The nanobody covered a mostly helical face of a lumazine-binding protein from Pseudomonadota, along with the strands and loops beside it.

Target sequence: MSGTHNDPRFAAVIGVLGRYFDGLYLSDTAILREVFHPKAHYATATEGELLELDMERYFPIVDKRPSPASRGEARADRIVSIEFAGPVTALAKVQCAIGEKAFTDFLSLIFVDGRWQIIAKVFHYDIQQQG

Starting nanobody: EVQLQASGGGLVQPGGSLRLSCAASGITVSKYVMSWYRQAPGKQREVVATILTNGFTYYQDSVEGRFTISRDMAKNTVYLQMNSLKPEDTAVYFCNAVDPKNQDEDYWGQGTQVTVSS

Structure prediction before any mutation:
């Protein structure tokens, strides 16, 4: 894990990212609501077209899929980097796996109401190949 | 009153090992994001290792593979096992606790000195 190591809020962001990973692993939108700002955006062009969602459209997708936990999948969560711009803005690059998809997420975070919250999730996934 | 008591520092030769302890009172370590930070002379304090409430761990690149953060729930204590120590690991090490529900309130322990010198 790399980034701006000397920021005293580094541990707080790591904590939020850990909850994010838990929410995805369990497909638990109650957990995801703790870490996403209500006005957050979800976006990808991995399949060639823009897919853009607000949280009201993203969370039902999570609710409807079988969780990695229910399938007994191993956790593959990784925090690649965390960088800060001033006291209330951060950018995190993270990785996780859901089924055969290996995700790399760029998460923009803001500090409001006493906690770090994800305000944008922009991502790419690769299909995991057997080696 | 929340108290974090860091201990276990000392003088060690390069390649040696130390185990730091952070005994907590006034909080339960499993409910907090627990971290070790360090501050070398003339440098800013930096995070070295973090253990989350769910037990997952994250490390700064310069210590990954050499340092291990862990906790003992019965003793309400967080540890930092430091192996293959290098002169650049010389610093005062601090224990930190962050409440995941109120992240602008965190707690710091007093530092413990680690010196790696031949």
């Amino acid at each position: 894990m790399s980034g701006t190591h000397n920021d005293p809020r580094f541990a707080a962001v790591i904590g939020v990212l850990g909850r994010y990973f838990d929410g995805l692993y369990l497909s638990d939108t109650a957990i995801l609501r703790e870490v996403f700002h209500p006005k957050a955006h979800y976006a990808t062009a991995t399949e060639g077209e823009l897919l853009e969602l607000d949280m009201e459209r993203y969370f039902p997708i999570v609710d409807k899929r079988p969780s990695p936990a229910s399938r007994g999948e191993a956790r593959a969560d990784r925090i690649v980097s965390i960088e800060f711009a001033g006291p209330v803005t951060a950018l995190a690059k993270v990785q996780c796996a859901i089924g055969e998809k290996a995700f790399t997420d760029f998460l923009s975070l803001i500090f409001v109401d006493g906690r770090w919250q994800i305000i944008a999730k922009v991502f790419h996934y690769d299909i995991q190949q057997q080696g | 009153e929340v108290q974090l008591q860091a201990s276990g520092g000392g003088l060690v030769q390069p390649g040696g090992s130390l185990r730091l302890s952070c005994a907590a009172s006034g909080i339960t370590v499993s409910k907090y994001v627990m971290s070790w930070y360090r501050q070398a002379p003339g440098k800013q304090r930096e995070v070295v290792a973090t253990i989350l409430t769910n037990g997952f761990t994250y490390y700064q690149d310069s210590v990954e593979g050499r340092f291990t953060i862990s906790r003992d729930m019965a003793k309400n204590t967080v540890y930092l096992q430091m192996n293959s120590l290098k002169p650049e690991d010389t610093a005062v090490y601090f224990c930190n606790a962050v409440d995941p529900k109120n992240q602008d309130e965190d707690y710091w322990g007093q530092g413990t000195q680690v010196t790696v010198s031949s």

Numbering runs sequentially along each chain, without an antibody scheme. The central helical stretch ran from target P8 to D22, with binder CDR3 near its beginning and CDR2 toward its end. Every structure and effect described here was computed, not measured. Each variant was built on and compared with the best design so far, called the reference.

## Variant 1: N54S and D106Y

With N54S and D106Y, recognition of the target was predicted to continue essentially unaltered. In CDR2, the shorter serine gave up asparagine's hydrogen bond to target D22. In CDR3, tyrosine packed against target P8, which aspartate had only grazed. Loss and gain may have cancelled, and the starting design remained the reference.

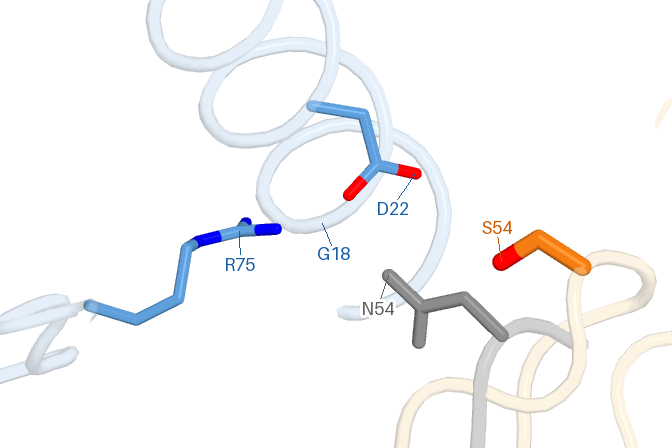
N54S near target G18, D22 and R75, with the old side chain gray, the new one orange and target residues blue. Dashes in these pictures mark polar contacts in a single prediction; only those that persist from model to model count as bonds in the text.

## Variant 2: F56W

With F56W in place, the modelled binder roughly matched the reference. Tryptophan lay against target R75, as phenylalanine had, so the larger CDR2 ring found no new partner. It was not kept.

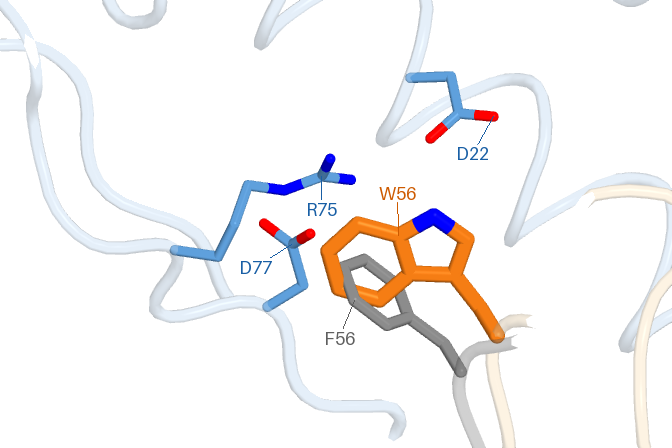
F56W beside target D22, R75 and D77.

## Variant 3: F56W, V98I and D106Y

Installing F56W, V98I and D106Y gave a superior binder in the prediction. The pose shifted, and W56 left target R75 for G18 and F21. In CDR3, valine had touched only target A12, whereas isoleucine covered P8, A11 and A12, while Y106 also packed on P8.

F56W alone and D106Y with N54S had been neutral, suggesting a role for isoleucine or for the combination. All three entered the reference.

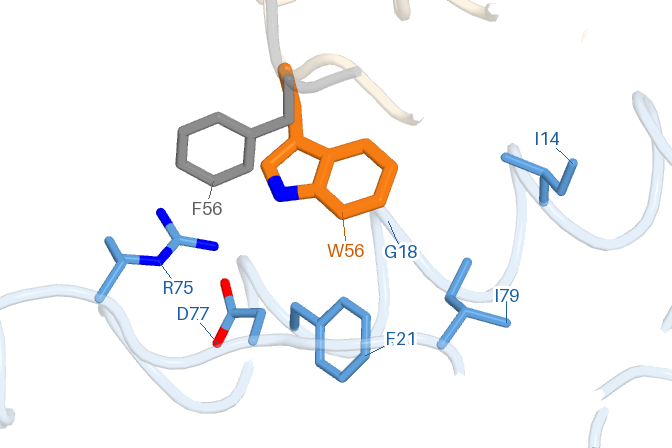
F56W among target I14, G18, F21, R75, D77 and I79.

## Variant 4: I98L and Y106S

When I98L and Y106S were made, predicted recognition deteriorated sharply. Leucine kept target P8 and A12 but lost A11, and serine still touched P8. Elsewhere, binder Y37 lost its hydrogen bond to the P8 backbone, and W56 left target G18. Altered branching or the missing ring may have loosened the fit.

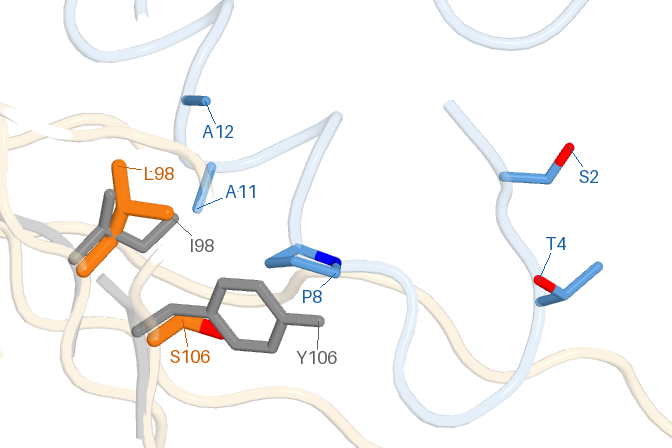
I98L and Y106S near target P8, A11 and A12.

## Variant 5: V33I and N54S

Carrying V33I and N54S, the binder outperformed the reference in the model. In CDR1, valine had scarcely reached target A11, but isoleucine packed on G15, where the absence of a side chain leaves room for a nonpolar neighbor. Serine preserved the hydrogen bond to target D22 this time, and binder W56 gained one to target D77. Both substitutions were carried forward.

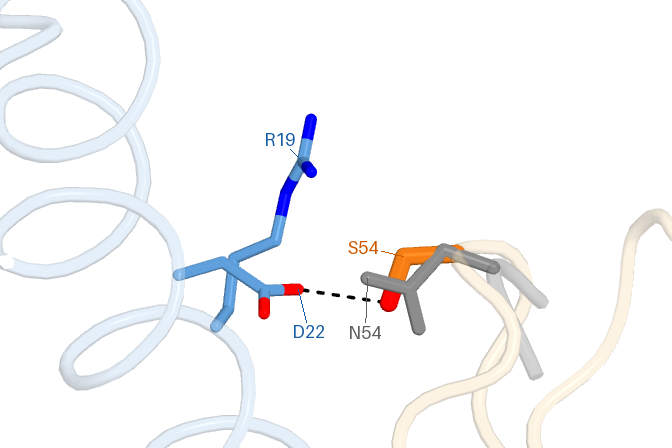
N54S beside target R19 and D22.

## Variant 6: I33R, W56Y and N102D

With I33R, W56Y and N102D installed, the binder was predicted to be far inferior. No reliable complex emerged, so new contacts could not be read. Arginine may have been too long and charged for the space over target G15, and tyrosine may have filled tryptophan's site poorly. Binder N102, in CDR3, had only skimmed target G114.

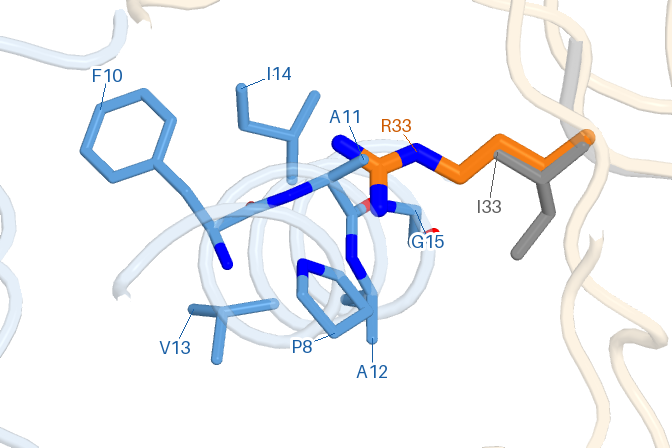
I33R overlaid on the earlier design's pose, near target A11, A12, I14 and G15.

## Variant 7: Y58M

Once Y58M was made, computed recognition fell steeply. Methionine at this CDR2 position still packed on target I14 and I79, but binder W56 lost its hydrogen bond to target D77. This lone substitution suggested that the rigid tyrosine ring supported its neighbor in a way a flexible chain could not.

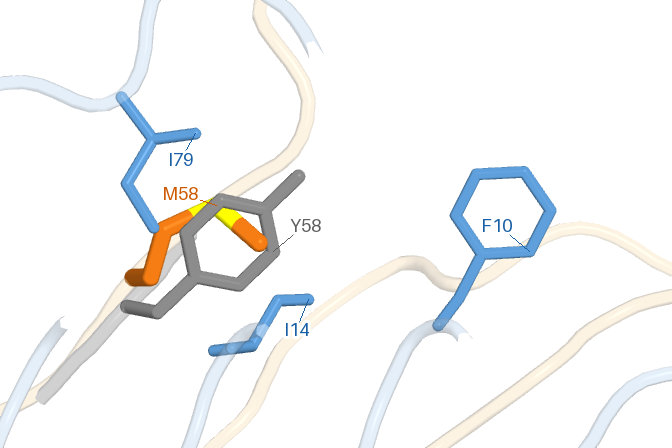
Y58M against target F10, I14 and I79.

## Variant 8: S54H and N96W

With S54H and N96W in place, the modelled binder greatly underperformed the reference. Histidine kept the hydrogen bond to target D22. In CDR3, where asparagine had made little contact, tryptophan packed on target P8 and A11 and hydrogen-bonded to the P8 backbone. However, binder W56 retreated from target G18 and F21 to R75, so the added bulk may have disturbed the established fit.

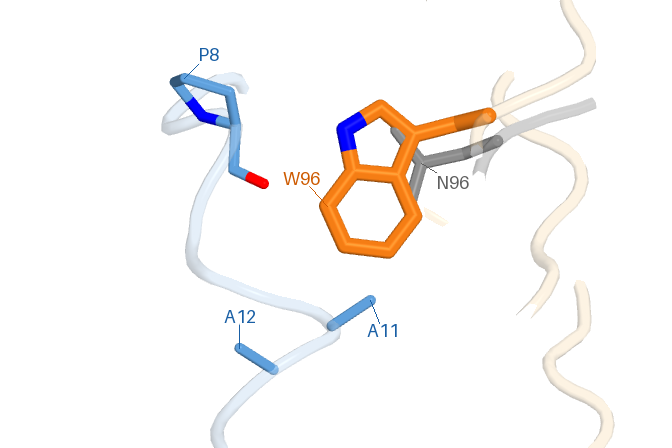
N96W near target P8, A11 and A12.

## Variant 9: I33L and N102R

Introducing I33L and N102R yielded an equivalent binder by prediction. Leucine covered target G15 as isoleucine had, suggesting that either shape fitted. Arginine added a hydrogen bond to the backbone of target D113, without net benefit. The reference stood.

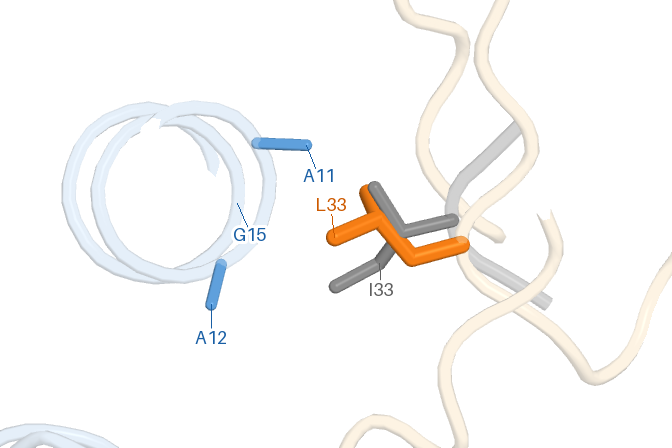
I33L near target A11, A12 and G15.

## Variant 10: T50W, L52N and I98M

With T50W, L52N and I98M, recognition was expected to deteriorate severely, and the binder could not be placed with confidence. In CDR2, T50 had packed on target I14, and L52 on G15 and G18, while I98 had covered P8, A11 and A12. Extra bulk, polarity or flexibility could each have spoiled these close contacts.

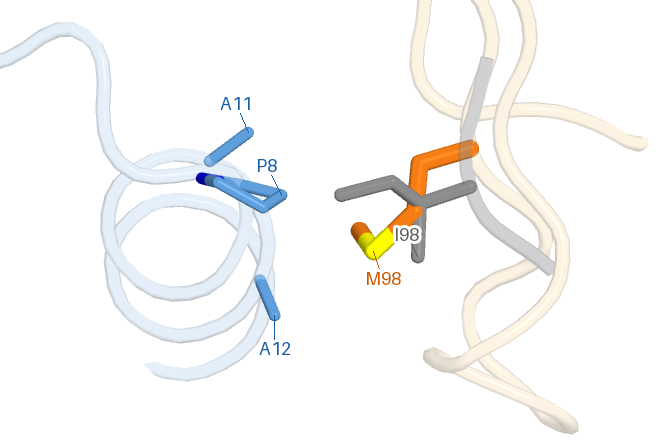
I98M near target P8, A11 and A12.

## Variant 11: L52I

With L52I alone, the binder was predicted to outperform the reference. Isoleucine retained target G15 and G18 and added R19, while binder W56 gained packing on target I79. Because the two side chains are isomers, branching closer to the backbone probably suited the helix surface better. This variant became the reference.

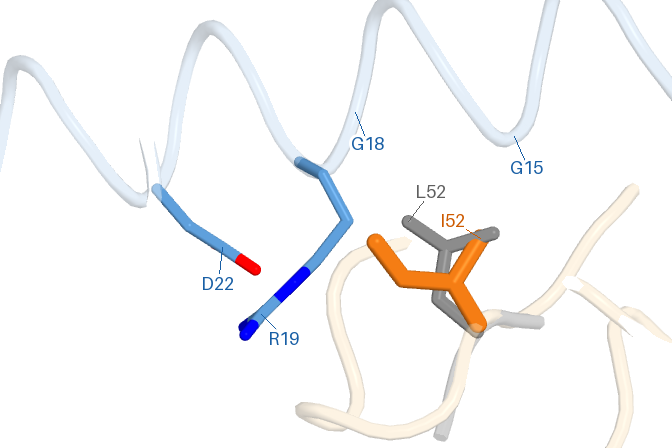
L52I along target G15, G18, R19 and D22.

## Variant 12: S54G, Q103W and Y106F

Combining S54G, Q103W and Y106F produced an inferior binder in the model. Glycine lost the hydrogen bond to target D22. In CDR3, tryptophan added packing on target V16 and G114 but gave up glutamine's hydrogen bond to the backbone of target W116. Phenylalanine still covered target P8. The extra packing apparently did not repay the lost polar contacts.

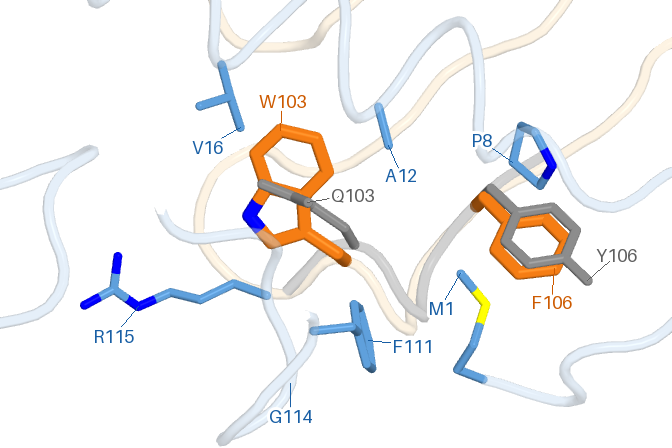
Q103W and Y106F near target P8, A12, V16, G114 and R115.

## Variant 13: T53V, S54T and D104S

After T53V, S54T and D104S, predicted recognition stayed about level. In CDR2, valine lost threonine's marginal contact with target R19, while T54 preserved the hydrogen bond to target D22. In CDR3, serine gave up most of aspartate's packing on target F111, apparently at little cost. None was retained.

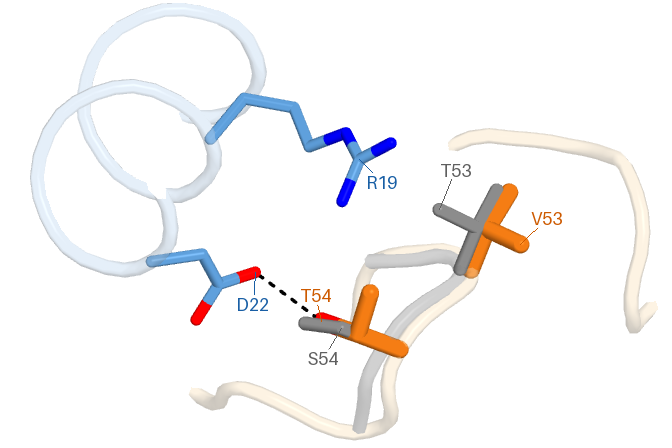
S54T and T53V near target R19 and D22.

## Variant 14: S35K, S54R and P100W

With S35K, S54R and P100W in place, the binder fell far below the reference in the prediction, and no dependable pose was found. Binder S35 in CDR1 and P100 in CDR3 had only brushed target A11 and R115, respectively. Although arginine could in principle pair with target D22, all three replacements were much larger, making crowding plausible.

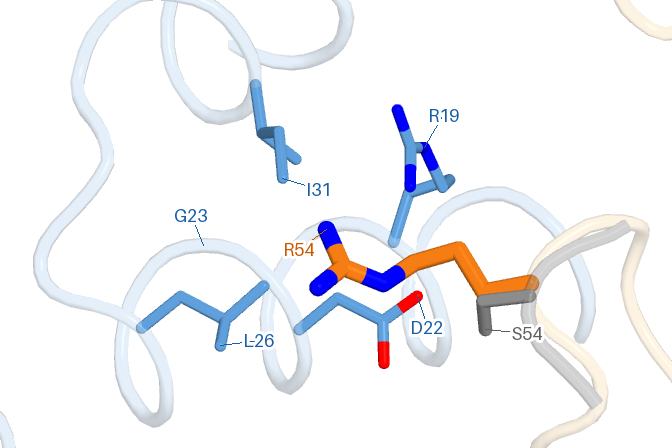
S54R overlaid on the earlier design's pose, near target R19, D22 and L26.

## Variant 15: S54D and N96D

With S54D and N96D installed, the binder was computed to be inferior. D54 formed a salt bridge with target R19 but sat close to target D22, replacing a hydrogen bond with likely repulsion. D96 gained a hydrogen bond to target N6, while binder Y37 lost one to the backbone of target A11. Either substitution could have contributed.

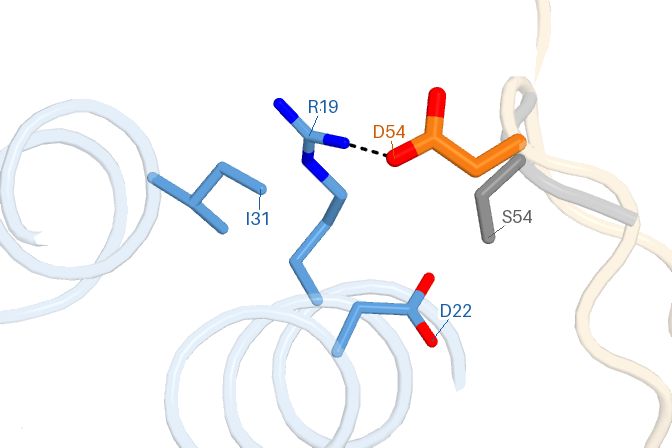
S54D near target R19, D22 and I31.

## Variant 16: T53P, N96E and D104L

When T53P, N96E and D104L were made, modelled recognition was essentially unchanged. Proline made no steady contact, glutamate hydrogen-bonded to target N6 and packed on P8, and leucine covered target F111 and G114. Tolerance of an acid at binder position 96 hinted that D54 had been the previous variant's liability. The reference stayed.

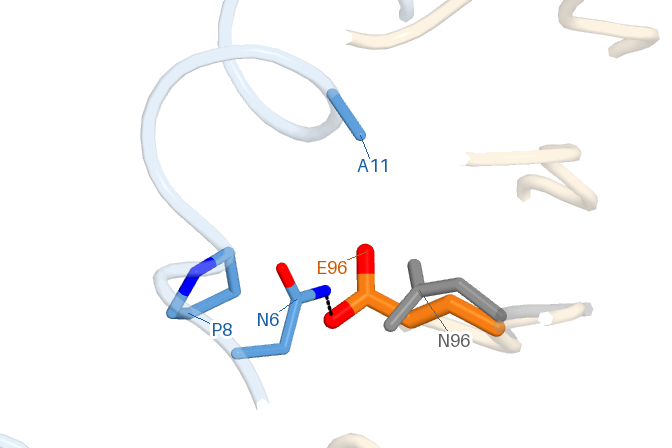
N96E near target N6, P8 and A11.

## The final design and the target's preferences

Variant 11 was the overall best, carrying V33I, L52I, N54S, F56W, V98I and D106Y. It was predicted to bind far better than the starting nanobody, with a confidently modelled interface.

Final sequence: EVQLQASGGGLVQPGGSLRLSCAASGITVSKYIMSWYRQAPGKQREVVATIITSGWTYYQDSVEGRFTISRDMAKNTVYLQMNSLKPEDTAVYFCNAIDPKNQDEYYWGQGTQVTVSS

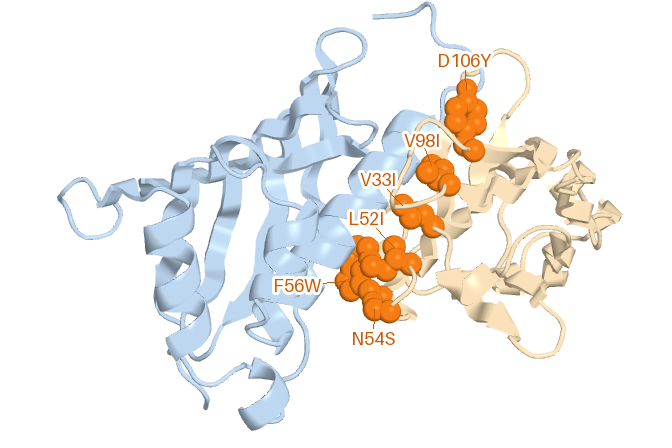
The final complex, with the target pale blue, the binder pale orange and side chains differing from the start as orange spheres.

The predictions favored branched nonpolar side chains over the target helix's small residues: isoleucine or leucine at binder position 33 over G15, isoleucine at 52 over G15, G18 and R19, and isoleucine at 98 over P8, A11 and A12. Aromatic rings flanked them, with binder W56 and Y58 covering target I14 and I79, and binder Y106 on target P8.

The favored polar contacts were a small hydroxyl side chain at binder position 54 for target D22, and binder Q103 for the backbone of target G114 and W116. Binder positions 53 and 104 appeared permissive.

The predictions argued against replacing binder Y58 with methionine and, less directly because substitutions came together, against an acid beside target D22 or bulky additions at binder positions 33, 35, 50, 54, 96 and 100.